# Designing a minibinder for a ribonuclease P protein

A phenylalanine sits on one of the target's strands, where a binder can both pair with its backbone and rest against its ring. The target is the ribonuclease P protein component from Chloroflexota, and the binder has 76 residues. All structures and outcomes here are computed rather than measured.

Target sequence: MNGSAIGVGKAERLKKSSDFRVVLQKGRFWADDLMGIRARPNAQGITRIGLITSKKIGKAVVRNRVKRLLREASKPLPIAPGWDIVIIARQAAAEAPYREIEACLRKLLKRANLLGEDG

Starting binder: GVKVLVEEDDDTITFYITYDGKTYTYVIDKKSDEPKAKSKSGSSAVAQEKFNERKEEFFEGRRDILEDPDYEFDED

A model of the two together, with the target as the first chain:
Amino acid sequence: MNGSAIGVGKAERLKKSSDFRVVLQKGRFWADDLMGIRARPNAQGITRIGLITSKKIGKAVVRNRVKRLLREASKPLPIAPGWDIVIIARQAAAEAPYREIEACLRKLLKRANLLGEDG
Amino acid sequence: GVKVLVEEDDDTITFYITYDGKTYTYVIDKKSDEPKAKSKSGSSAVAQEKFNERKEEFFEGRRDILEDPDYEFDED
């Protein structure tokens, strides 16, 4: 429902490999030292976020930590609806604290013009 | 340290490499058959090496990363 920031912050998970493939092949790219993002418009009306990690990040415990921090960082952000976004975590993310991951994600989304007015 | 920012628009991919207080800008024209960059500032061996690394990573990401055993995507 339009008219509240709540709708902007409700992203779903991108799950199907075919959906990942479209975003990776056709999406625009933004990246910093900790991560990259690829994003393109979708027909769903709701933003979907997928995560990819390099195995160079480390063992499963470390990779799961990075994925958890990315999900937590994305939840409060006022991300524009109607986008498929894939976040690709880089090796440097393994040692990054939450605030650096959040700041990087916010910066990339802002440069991509994917943050709403409260962003 | 070396800091990197990459961004893509309709015509170009731009790499900003910051090293030793100076930012080196490399621009790849997406319509070129060869992904060679034009630097808009002097040169640095460190910046060039980082640019080559990130350029290769960008084009690998356009390939089918889902088939690459070095990457894991979250299907749950």

The binder's first strand runs along that phenylalanine, the target's Phe29. Its helix and following loop reach the target's Arg90, Arg38, Leu24 and Arg21, and its acidic tail pairs with the target's strand at Leu51 and Thr53. Each design is compared with the best so far, called the working design, which at first is the starting binder.

1. Is binding to the target worse or better with E8Q, D9E, E57K and D64S? Prediction: much worse. No reliable complex emerges, so there are no new contacts to inspect. The binder's Glu57 and Asp64 originally form salt bridges with the target's Arg90 and Arg21. Reversing one charge and removing the other plausibly hurts, though no single mutation can be blamed.

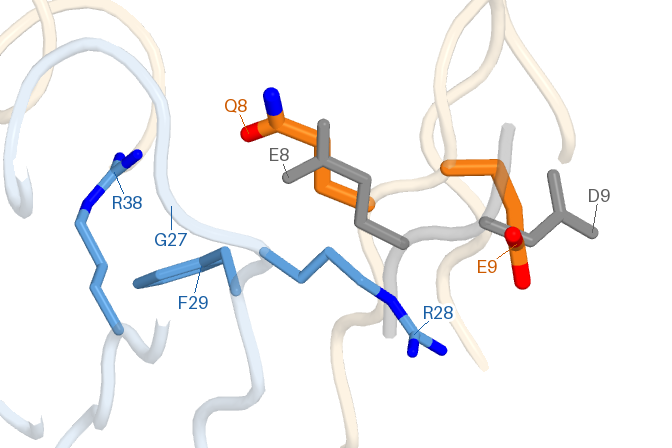
E8Q and D9E near the target's Gly27, Arg28, Phe29 and Arg38, with old side chains gray, new ones orange and target residues blue. Dashes in these pictures mark polar contacts in a single prediction; the description keeps to bonds found in a majority of the models.

2. In which direction does D64P shift affinity for the target? Prediction: downward; affinity likely drops. Proline makes no lasting contact where aspartate pairs with the target's Arg21. The binder's Glu67 also loses its bridge to that arginine, and its Phe73 leaves the target's Ser17. Lost charge pairing may be responsible, as may proline's strain on the helix.

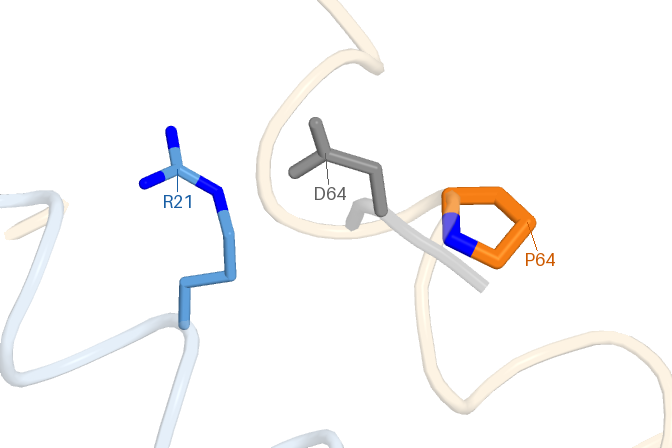
D64P beside the target's Arg21.

3. Is binding lower or higher after R62M, I65V, E72D and E75N? Prediction: neither; essentially the same. The binder shifts its pose. Its Met62 gives up a hydrogen bond to the target's Gln25 backbone and lies against Phe29 and Ile88, while its Val65 trades packing on Leu24 and Ile52 for a backbone hydrogen bond to Ser54. Binder residue 72 moves from the target's Thr53 and Arg63 to Leu51, Lys67, Arg13 and Arg71. Gains and losses appear to cancel, and the starting binder stays.

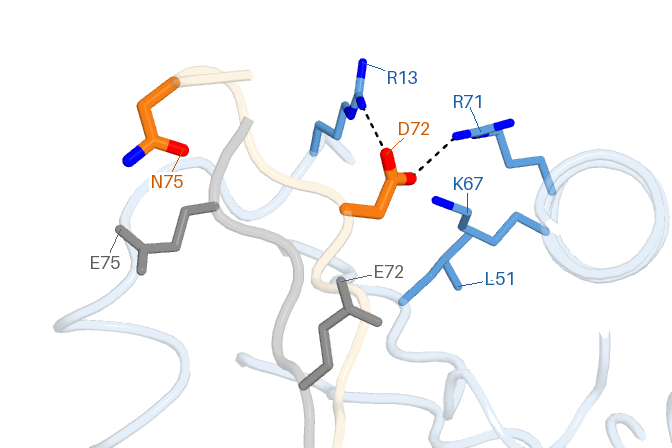
E72D and E75N near the target's Arg13, Leu51, Lys67 and Arg71, with the old binder laid onto the new pose.

4. Is binding worse or better with L5Q and R62Q? Prediction: much worse. The binder's Leu5 lies against the target's Arg111, which glutamine only grazes. The binder's Gln62 rests on the target's Arg38 but loses the hydrogen bond to the Gln25 backbone. Either loss could matter, and a new bridge from the binder's Arg54 to the target's Asp33 does not appear to compensate.

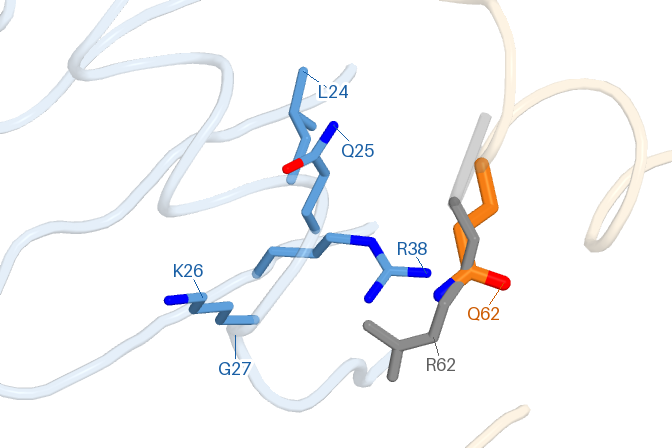
R62Q near the target's Leu24, Gln25, Lys26, Gly27 and Arg38.

5. Which way do L5D and R62A move affinity? Prediction: downward; affinity likely drops sharply. The binder finds no dependable placement. Aspartate offers little nonpolar surface to the target's Arg111, and alanine has no side-chain donor for the Gln25 backbone. The same two binder positions change together again, so their effects remain entangled.

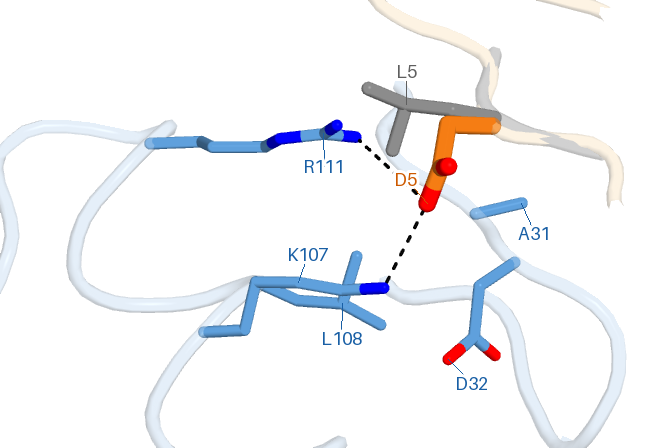
L5D near the target's Ala31, Asp32, Lys107, Leu108 and Arg111.

6. Is binding lower or higher after D9E? Prediction: neither; essentially the same. Either acid in this binder loop only brushes the target's Arg28. This suggests that D9E is not what undermines design 1. The working design is unchanged.

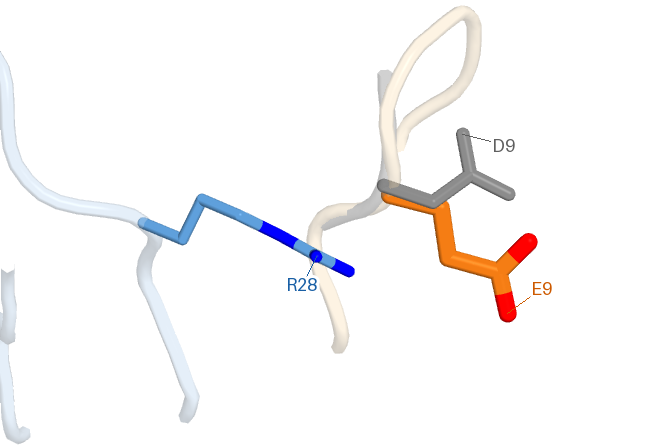
D9E beside the target's Arg28.

7. Is binding worse or better with R54Y? Prediction: worse. Tyrosine keeps the arginine's hydrogen bond to the target's Asp32 backbone and its packing on Arg90, and replaces a clash of like charges with a hydrogen bond to Arg90. The binder's Glu53 even gains a salt bridge there. These favorable-looking contacts do not explain the decline.

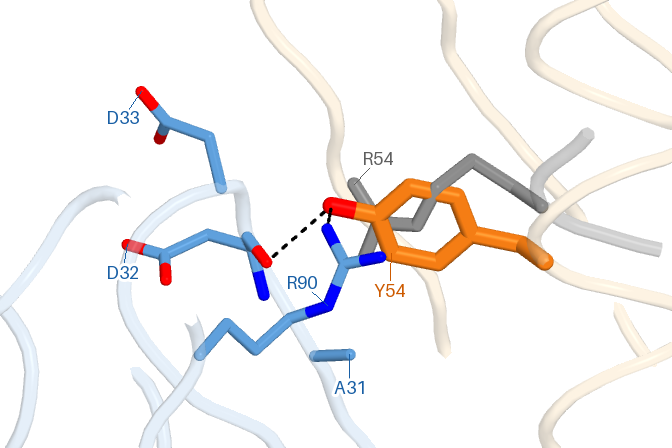
R54Y near the target's Ala31, Asp32, Asp33 and Arg90.

8. In which direction does V2I shift affinity? Prediction: neither direction; affinity is likely unchanged. Both side chains hardly reach the target's Asp33, so the extra carbon seems to have little to do. The binder's Glu67 loses its bridge to the target's Arg21 without evident cost. The starting binder remains the working design.

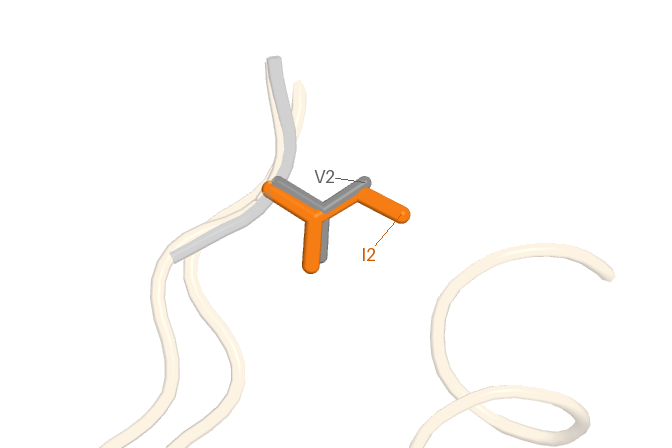
V2I, with no target residue close enough to draw.

9. Is binding lower or higher after L5E and L66R? Prediction: lower. The binder's Glu5 forms a salt bridge with the target's Arg111 but sits near the like-charged Asp32. The binder's Leu66 covers the target's Ser17, Phe20, Arg21 and Leu24; arginine keeps only Ser17 and Arg21 and brings positive charge to the latter. Repulsion at either site could contribute.

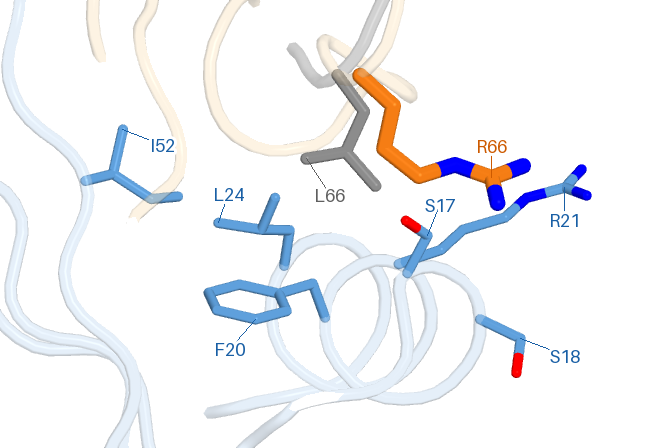
L66R near the target's Ser17, Ser18, Phe20, Arg21, Leu24 and Ile52.

10. Is binding worse or better with L66Y? Prediction: neither; about unchanged. Like arginine, tyrosine retains the target's Ser17 and Arg21 and gives up Phe20 and Leu24, while the binder's Phe73 again moves onto Leu24. That rearrangement therefore seems tolerable, which points toward the added charges or the loss of Leu5 in design 9. Leucine stays.

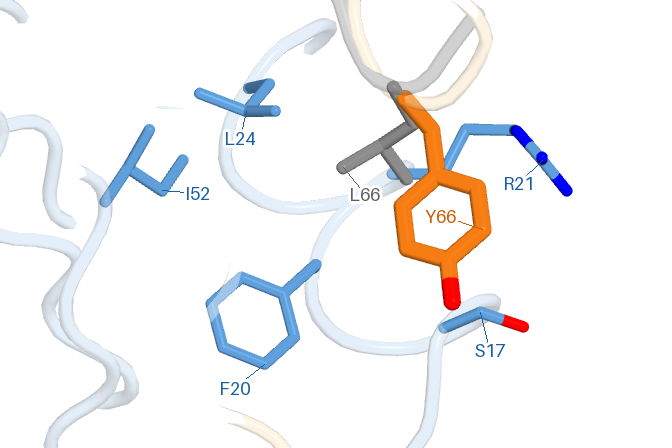
L66Y near the target's Ser17, Phe20, Arg21, Leu24 and Ile52.

11. Which way do K30Q and F73W move affinity? Prediction: neither way; affinity is likely unchanged. Binder residue 30 has no persistent target contact in either form. Tryptophan keeps the phenylalanine's contacts with the target's Ser17, Phe20 and Ile52 and adds Lys16, but the binder's Arg62 loses its bond to the Gln25 backbone. The larger ring seems to fit without net benefit, and neither mutation is kept.

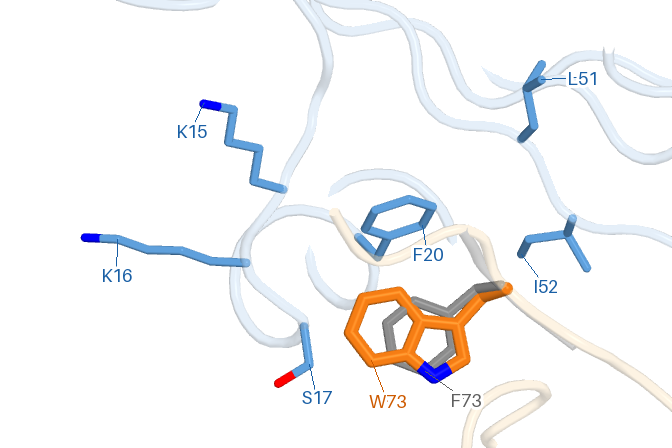
F73W near the target's Lys15, Lys16, Ser17, Phe20, Leu51 and Ile52.

12. Is binding lower or higher after F58Y? Prediction: higher. The ring still rests on the target's Phe29, and the binder's backbone still hydrogen-bonds to Arg38, but tyrosine now also lies against that arginine. An aromatic ring with a polar tip plausibly suits this border between nonpolar and charged surface. This becomes the working design.

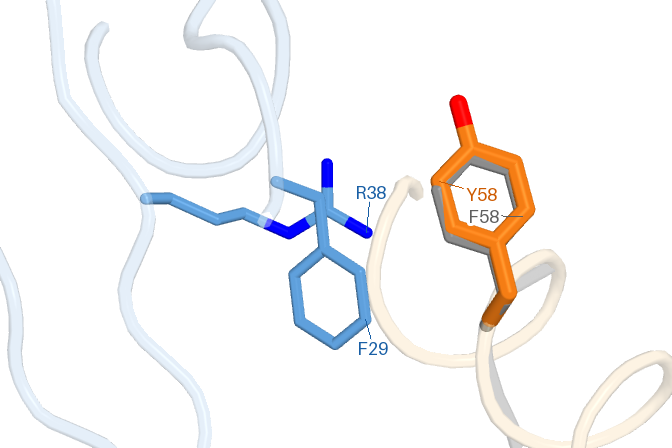
F58Y beside the target's Phe29 and Arg38.

13. Is binding worse or better with V6I and G61E? Prediction: better. Isoleucine preserves valine's packing on the target's Phe29 and Ala31 and its backbone pairing with Ala31. The binder's Glu61, like the glycine before it, hardly meets the target. Elsewhere, the binder's Glu8 gains a salt bridge to the target's Arg38, and its Arg62 gains packing on Arg38 and a bond to the Leu24 backbone, while binder residues 8, 54 and 58 each lose a hydrogen bond. Fuller packing or a steadier helix might be the cause. Both mutations are carried forward.

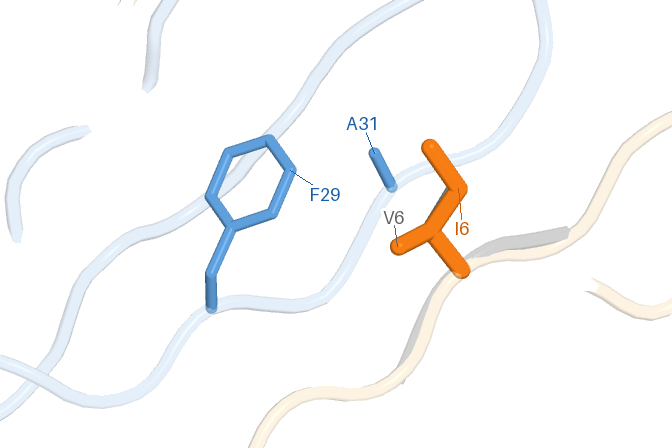
V6I beside the target's Phe29 and Ala31.

14. In which direction does D9N shift affinity? Prediction: neither direction; affinity is likely unchanged. Asparagine skims the target's Arg28 just as aspartate does, and the binder's Asp10 loses its bridge to that arginine with no apparent penalty. This loop seems to contribute little, and Asp9 stays.

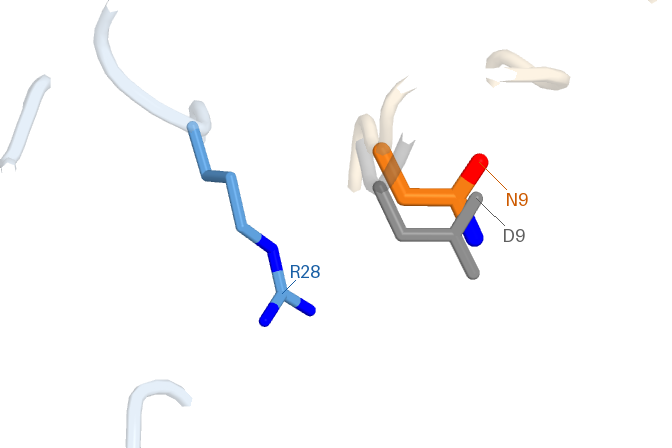
D9N beside the target's Arg28.

15. Is binding lower or higher after I17V, D70E, F73W and E75Q? Prediction: higher. Binder residue 17 stays out of the interface, and Glu70 adds packing to its backbone pairing with the target's Lys55. The binder's Trp73 extends its position's contacts from the target's Phe20, Leu24 and Ile52 to Ser17 and Arg21. The binder's Gln75, replacing a nearly idle glutamate, hydrogen-bonds to the target's Ser17 and Lys15 backbone and rests on Phe20. These gains seem to outweigh lost salt bridges to the target's Arg28 and Lys67. F73W brings no net gain in design 11, so it cannot simply take the credit. All four mutations join the working design.

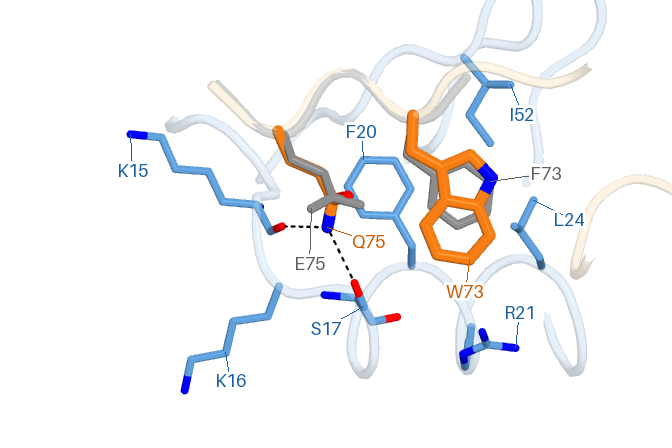
F73W and E75Q near the target's Lys15, Lys16, Ser17, Phe20, Arg21, Leu24 and Ile52.

16. Is binding worse or better with E70A? Prediction: neither; about unchanged. Alanine loses the packing on the target's Lys55 but keeps the backbone hydrogen bond, and the binder's Asp10 regains its bridge to the target's Arg28. The backbone seems to matter more here than the side chain. Glu70 stays.

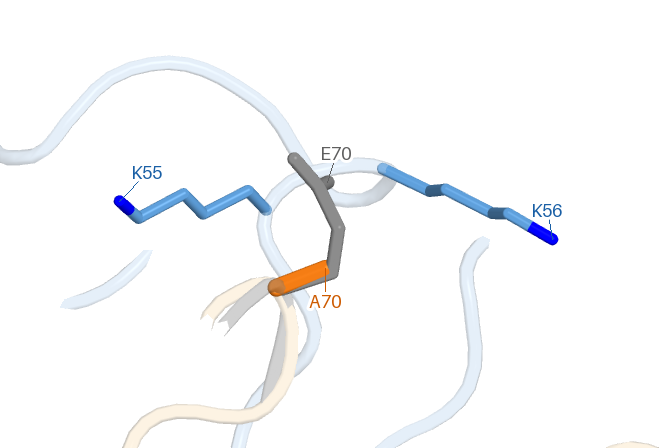
E70A beside the target's Lys55 and Lys56.

The best overall is design 15, which carries V6I, I17V, F58Y, G61E, D70E, F73W and E75Q. Its interface is modelled with confidence, and it is predicted to bind far better than the starting binder.

Final binder: GVKVLIEEDDDTITFYVTYDGKTYTYVIDKKSDEPKAKSKSGSSAVAQEKFNERKEEYFEERRDILEDPEYEWDQD

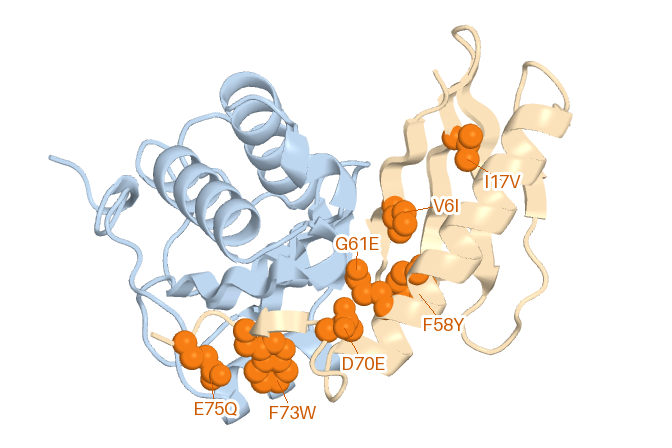
The whole final complex, with the target pale blue, the binder pale orange and side chains that differ from the start as orange spheres.

What does this target want? The predictions favor backbone pairing at two places: binder residues 6 and 8 with the target's Ala31 and Phe29, and binder residues 70, 72 and 74 with Lys55, Thr53 and Leu51. They favor a branched nonpolar side chain at binder position 6 and tyrosine at 58, both against the target's Phe29. The target's patch of Phe20, Leu24 and Ile52 is covered by nonpolar or aromatic residues at binder positions 65, 66, 71 and 73, with glutamine at 75 bonding along its rim. Acids at binder positions 7, 8, 57, 67, 72 and 74 meet the surrounding arginines.

The predictions argue against proline at binder position 64 and tyrosine at 54. Less certainly, since these changes come in groups, they disfavor a polar replacement for the binder's Leu5, glutamine or alanine for its Arg62, and positive charge at 57 or 66. The side chains tried at binder positions 2, 9 and 70 appear to make little difference.